Reshaping a nanobody against a MarR family regulator

One helical arginine stood out on the target, a MarR family transcriptional regulator from Nonomuraea: it met both CDR1 and CDR3 of the starting nanobody, through charge, hydrogen bonding and packing. Every structure and outcome described here was computed, so all statements about binding are predictions rather than measurements.

Target sequence: MNKPIGYWLKRLDMLLEESMTRTLAEHGVSRREWQALNVLATPGEDPQDMLAPFPGVGDAVEALAAKGWAEGDHLTDEGKRAQARIAERVGHFRRRAVDGVTAKEYQATVAVLRRMATNLETA

Starting nanobody: EVQLVESGGGLVQAGESLRLSCAASGSLFGILGVGWYRQPPGKQREGVAAIFSNGRTIYAESVKGRFAISKANAKNTVYLQMNSLRPEDTAVYYCKVLDEFGAYWGQGTQVTVSS

Co-folded model of the target and the binder:
């Protein structure tokens, strides 16, 4: 039985969110903590500015500091190592998600989805 | 993987304008923010402007009123309009994208402003 495009859009979105959350939970971090960790890895960026639309940014930064991964506006050496370990696991998840999907297939899929969204926004 | 395509750099005279663009592809999650950074000759990379997922923008003080960052719907493309360019704006300009997977940098595009 073939499922319509809307089914697959919802299912893929759910699986991507669940897989990302599970991957991060294996390292004891929340989604917000991971985002803050990545902001702090770039000098001159402030998590409160970069993540301003989202709740819990202050708590996330405090949690990173409590883990010994952040001090003030930067990562400690342990924080840098943790970021690298988690990034590898996230990269593995990304590669698995697109296994068997060529670059042309991926680009075509995104183009189709973008076009359909544009049609609905302008109708 | 995430790929960033930067364009629009070049050589211009002081007072002229340039428009840089940055297109991101390959992201599995929505882009949280896009920033433009620049590295002047012999100096460290510095922030220029950023736009966040909610449309909020920030600018370095040295470019306020001259540069404008914006985004195009549906394309994950961000533009930096640079007006009233000065010789001190000469730098390699980099696009940085933050998404749920991490931070990604473009290869950079040269902007040279002659007096």
């Amino acid at each position: 039985m073939n499922k319509p495009i809307g089914y697959w859009l919802k299912r893929l979105d759910m699986l991507l969110e669940e897989s990302m959350t599970r991957t991060l939970a294996e390292h004891g971090v929340s989604r917000r903590e991971w985002q803050a960790l990545n902001v702090l890895a770039t000098p001159g960026e402030d998590p409160q500015d970069m993540l301003a639309p989202f709740p819990g940014v202050g708590d996330a930064v405090e949690a990173l500091a409590a883990k010994g991964w952040a001090e003030g506006d930067h990562l400690t050496d342990e924080g840098k190592r943790a970021q690298a370990r988690i990034a590898e696991r996230v990269g593995h998840f990304r590669r698995r998600a697109v296994d068997g999907v060529t670059a042309k297939e991926y680009q075509a899929t995104v183009a189709v989805l973008r076009r359909m969204a544009t049609n609905l926004e302008t109708a | 993987e995430v790929q960033l395509v930067e364009s629009g750099g070049g050589l211009v005279q002081a007072g002229e304008s340039l428009r840089l663009s940055c297109a991101a592809s390959g992201s599995l999650f929505g882009i949280l923010g896009v920033g433009w950074y620049r590295q002047p000759p012999g100096k460290q990379r510095e922030g220029v402007a950023a736009i966040f997922s909610n449309g909020r923008t920030i600018y370095a003080e040295s470019v306020k009123g001259r540069f404008a960052i914006s985004k195009a719907n549906a394309k994950n493309t961000v533009y930096l309009q640079m007006n009233s360019l000065r010789p001190e704006d000469t730098a390699v300009y980099y696009c940085k994208v933050l998404d749920e997977f991490g931070a990604y940098w473009g290869q950079g595009t040269q902007v040279t402003v002659s007096s």

Numbering is sequential along each chain, with no antibody scheme applied. The arginine was target R94, which paired with binder D99. Binder L28, F29 and F101 covered a largely hydrophobic surface including target L16, M20 and F93, while binder K96 and R56 formed salt bridges with target E45 and D49, respectively. Each variant was made from, and compared with, the best design so far, called the reference.

The first variant, V34T/L98F, replaced a CDR1 valine with no stable target contact and a CDR3 leucine that grazed target N38, V39, M50 and L51. The calculation favored neither design, so the start remained the reference. T34 stayed out of contact, and F98 lay against target Q35, V39 and L51. Binder L28 and L32 lost their packing with target L16 and Q35, which may have offset any gain.

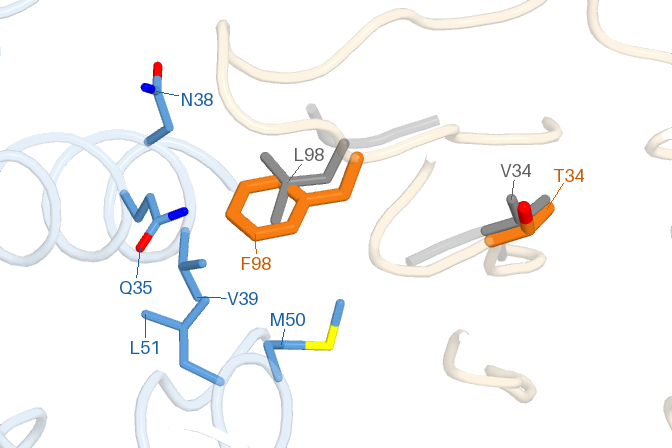
V34T/L98F with target Q35, N38, V39, M50 and L51, showing old side chains in gray, new ones in orange and target residues in blue. Only one of the repeated predictions is pictured each time, with dashes for its possible hydrogen bonds; a bond that most other predictions lack is treated as absent in the text.

I58K changed a CDR2 isoleucine that had no lasting contact with the target. It was favored by the calculation and became the reference. The lysine formed a salt bridge with target D49, suggesting that a long, positive side chain could exploit a carboxylate to which isoleucine offered nothing.

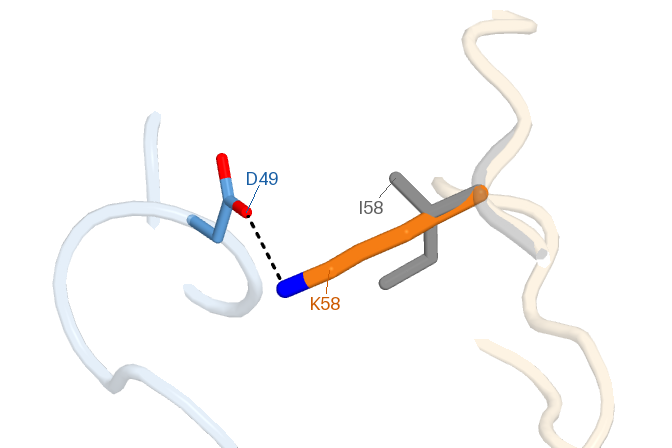
I58K beside target D49, with the old binder laid onto the new pose.

K58N/K96Q replaced that lysine and a CDR3 lysine that paired with target E45 and hydrogen-bonded to target T42. The calculation disfavored the pair, and the nanobody could not be placed reliably. Neutral amides cannot form salt bridges, so lost charge pairing was a likely cause, although the share of each replacement was unknown.

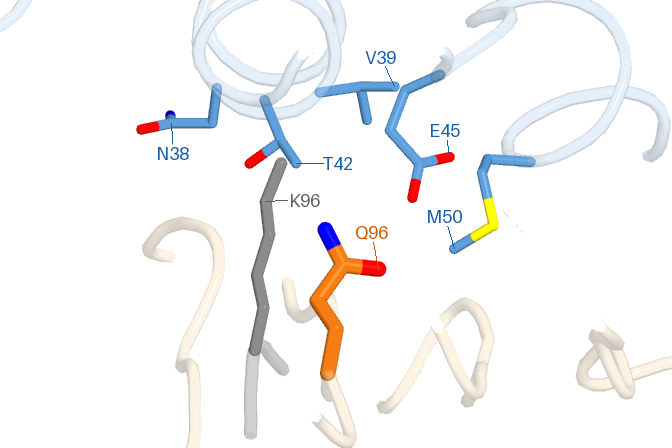
K96Q with target N38, V39, T42, E45 and M50.

F101I altered the CDR3 ring resting on target M20, V90, F93 and R94. It came out level with the reference and was not kept. Isoleucine preserved the backbone hydrogen bond to target W34 and the packing, except against F93. An aliphatic side chain apparently could do much of the ring's work.

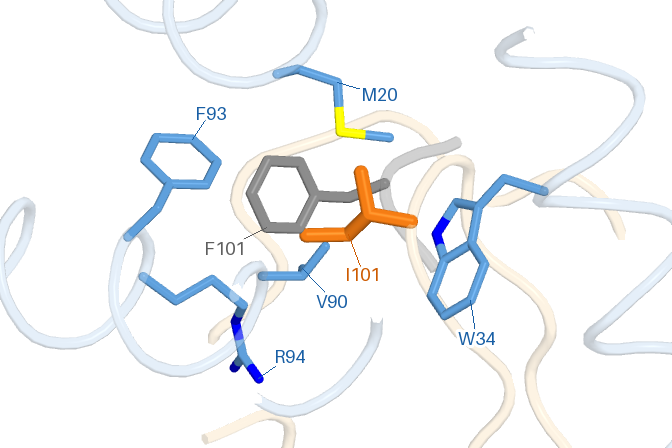
F101I among target M20, W34, V90, F93 and R94.

In CDR2, R56Y replaced an arginine that hydrogen-bonded to the backbone of target D49. The calculation showed no real preference, and arginine stayed. Tyrosine found no steady partner, while binder F101 lost its bond to target W34 and binder Y104 its packing on target R94. The contacts did not explain why these losses cost so little.

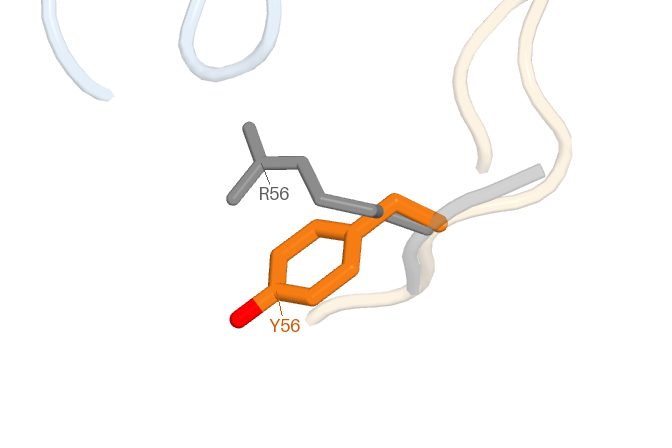
R56Y with the old binder laid onto the new pose and no target residue near enough to draw.

L28R/G102D changed a CDR1 leucine lying against target L16, V98 and Y106, and a CDR3 glycine that brushed target W34 and N38. This variant was strongly disfavored and gave no dependable binding geometry. A charge on a hydrophobic patch is costly to desolvate, and replacing glycine can strain a loop; either or both could have been responsible.

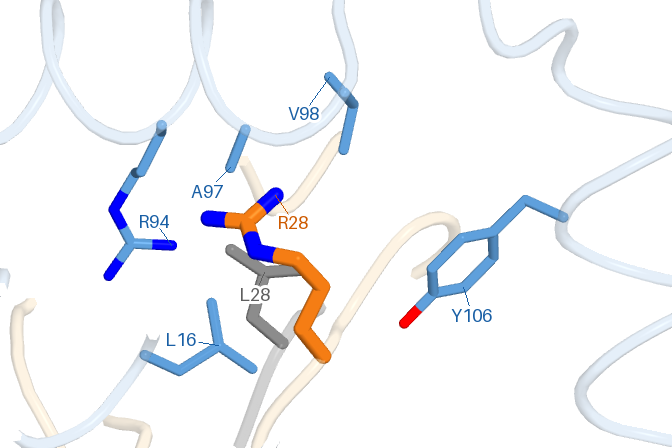
L28R laid onto the earlier design's pose, near target L16, R94, A97, V98 and Y106.

Next door, F29Q exchanged a phenylalanine that touched target L16 in this reference. The calculation disfavored it, leaving the pose uncertain. A polar amide was probably a poor substitute for a ring against leucine.

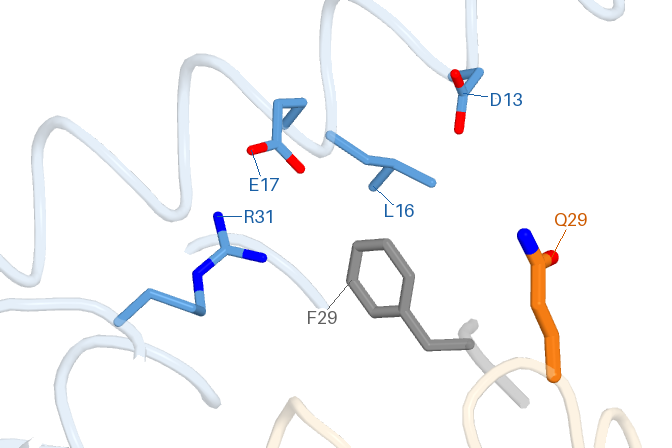
F29Q with target D13, L16, E17 and R31.

R56N returned to the arginine bonded to the target D49 backbone. Neither favored nor disfavored, it was set aside. Asparagine made no persistent contact, and together with the tyrosine result this suggested that the arginine's bond was dispensable, perhaps because binder K58 already engaged D49.

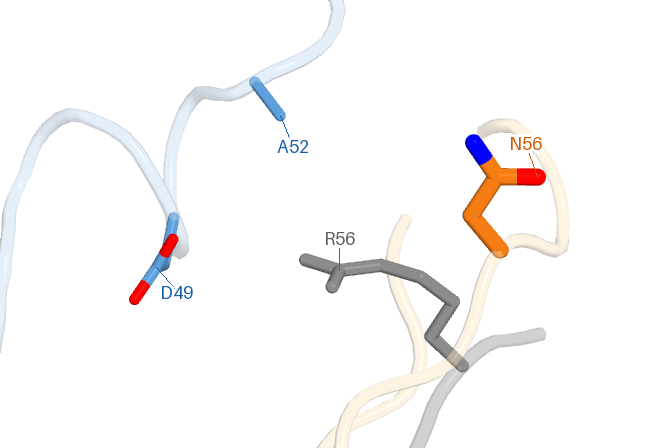
R56N near target D49 and A52.

G33Y put a side chain on a CDR1 glycine that had no regular target contact. The calculation strongly favored it, and the reference now carried I58K/G33Y. The tyrosine packed against target V39, E45 and M50 and hydrogen-bonded to E45. It probably filled vacant space, with a ring suited to the nonpolar side chains and a hydroxyl suited to the acid. Other contacts shifted too: binder F29 reached target R94 and binder L98 settled on target N38, while binder F52 left target D49.

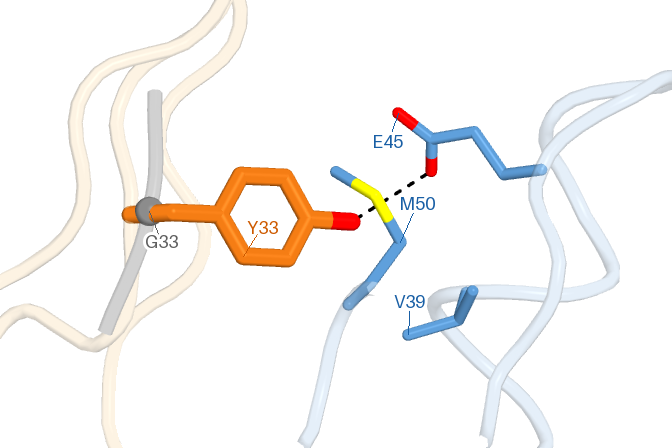
G33Y with target V39, E45 and M50.

F52W enlarged the CDR2 ring that sat on target M50. It was disfavored by the calculation. Tryptophan touched target M50, P53 and F54 and bonded to the M50 backbone, but binder Y33 lost target V39 and other CDR1 contacts rearranged. The bulkier ring may have gained its local contacts at the expense of the wider fit.

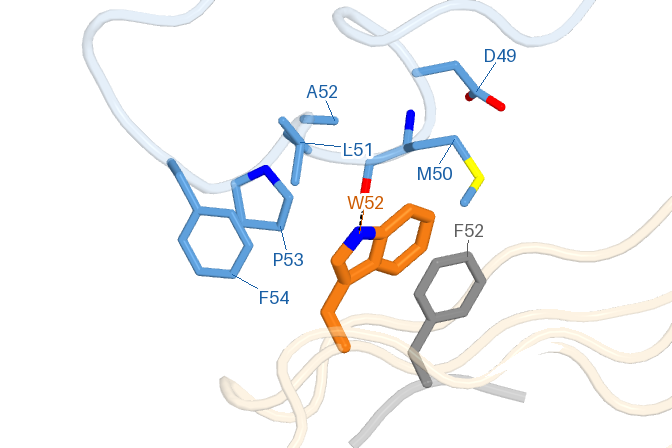
F52W alongside target residues D49 through F54.

K96L/F101K replaced the lysine that engaged target T42 and E45, and the phenylalanine on target M20, V90, F93 and R94. The calculation disfavored this heavily, and no trustworthy pose emerged. Both replacements plausibly mismatched their surroundings, offering hydrocarbon to an acid and charge to a hydrophobic surface, but their effects could not be separated.

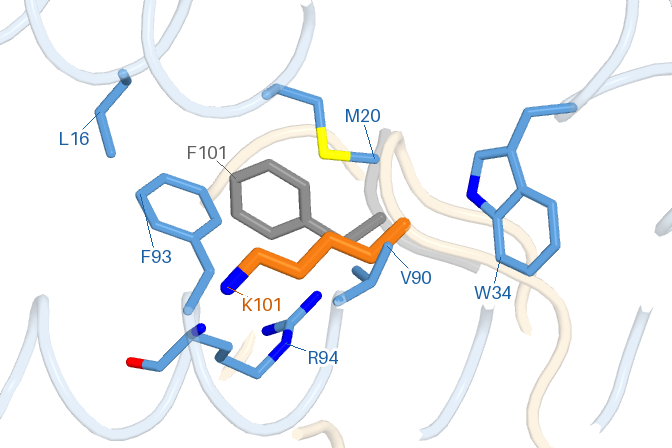
F101K laid onto the earlier design's pose, among target L16, M20, W34, V90, F93 and R94.

L28I/A50S changed the CDR1 leucine, whose backbone now bonded to target Y106, and a CDR2 alanine at the edge of target M50. The result was about even, so the reference stood. I28 only skimmed target Y106, and S50 remained as marginal as alanine, consistent with mild changes at lightly engaged positions.

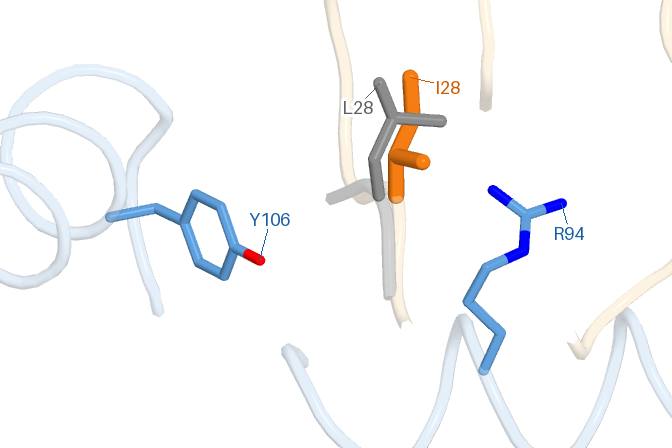
L28I from the double replacement, with target R94 and Y106.

L28I was then made alone, on the same leucine bonded to target Y106. Again the calculation was indifferent, and leucine was retained. Isoleucine kept the hydrogen bond, as might be expected of a backbone interaction.

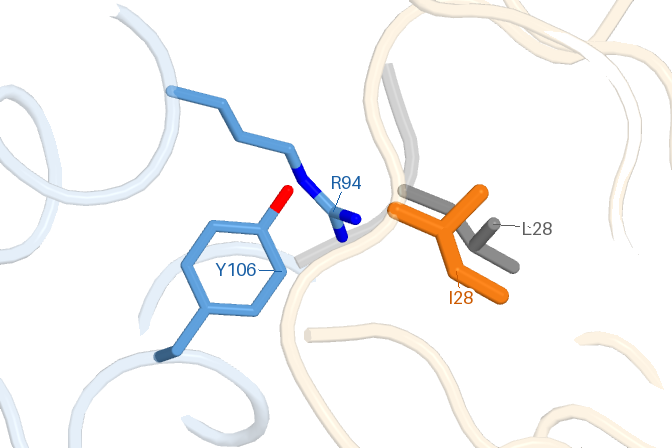
L28I alone, with target R94 and Y106.

In CDR3, L98F/A103E replaced a leucine packed against target N38 and an alanine that scarcely reached it. The pair was favored by the calculation and carried forward. F98 spread across target Q35, N38, V39 and L51, while E103 packed on N38 and made a backbone hydrogen bond to it. Binder L28 also gained packing on target L16 and R94. Fuller coverage of the helix around target N38 was a plausible reason, but neither replacement could take sole credit: the earlier, neutral L98F variant had a different companion and background.

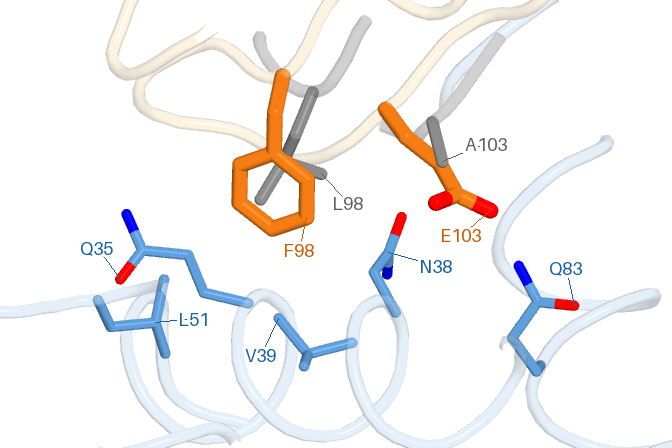
L98F/A103E with target Q35, N38, V39, L51 and Q83.

F29L replaced the CDR1 ring, which by now contacted target L16, M20 and F93. The calculation disfavored the change. Leucine touched target L16 and E17 but not M20 or F93, and contacts of binder E100 and F101 shifted. Since glutamine had also fared worse, the position seemed to need the ring's size and shape as well as hydrophobicity.

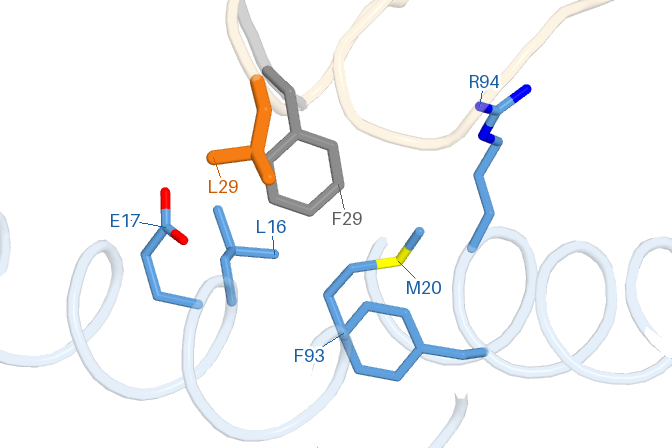
F29L with target L16, E17, M20, F93 and R94.

S27T added a methyl group to the CDR1 serine whose backbone bonded to target Y106. It was strongly disfavored by the calculation. Threonine packed against target V98 and Y106 without that bond, and binder L28 came away from target L16 and R94. Branching close to the backbone may have displaced this stretch of the loop.

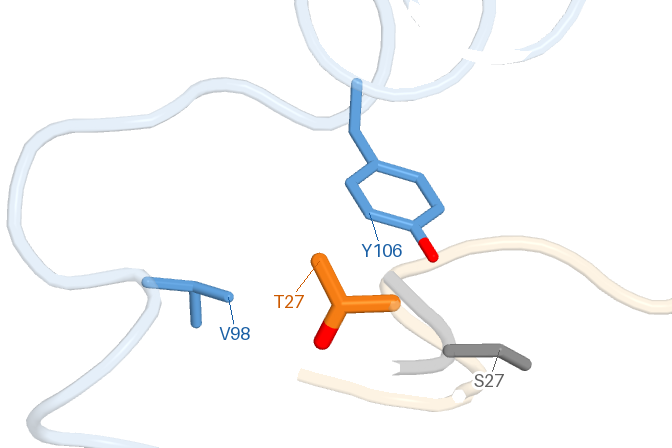
S27T with target V98 and Y106.

The best design overall was G33Y/I58K/L98F/A103E, strongly favored over the start and with a confidently predicted interface.

Final sequence: EVQLVESGGGLVQAGESLRLSCAASGSLFGILYVGWYRQPPGKQREGVAAIFSNGRTKYAESVKGRFAISKANAKNTVYLQMNSLRPEDTAVYYCKVFDEFGEYWGQGTQVTVSS

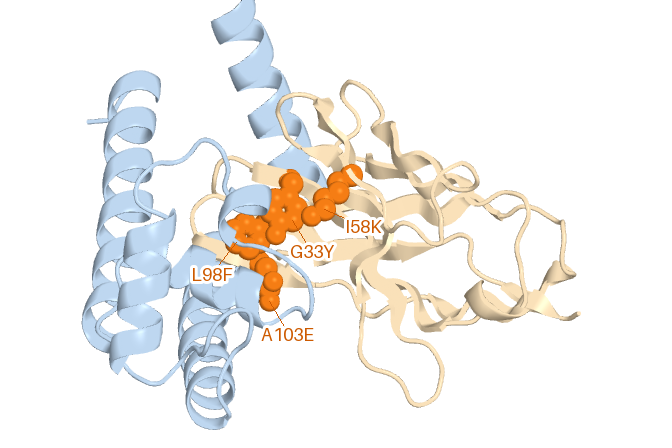
The whole final complex, with the target in pale blue, the binder in pale orange and side chains that differ from the start as orange spheres.

Taken together, the predictions favored hydrophobic cover for the target surface around L16, M20 and F93: phenylalanine at binder 29, and nonpolar side chains at 28 and 101, where isoleucine was tolerated. They favored lysines at binder 58 and 96 facing target D49 and E45, and especially tyrosine at binder 33 beside target M50. Binder F98 and E103 were favored as a pair around target N38. Binder D99 paired with target R94 in both the starting and final models but was never varied, while binder 56 was permissive. The calculation argued against neutralizing both lysines, against variants that brought charge onto the hydrophobic surface, and against extra bulk at binder 52 or branching at 27, even where these added local contacts.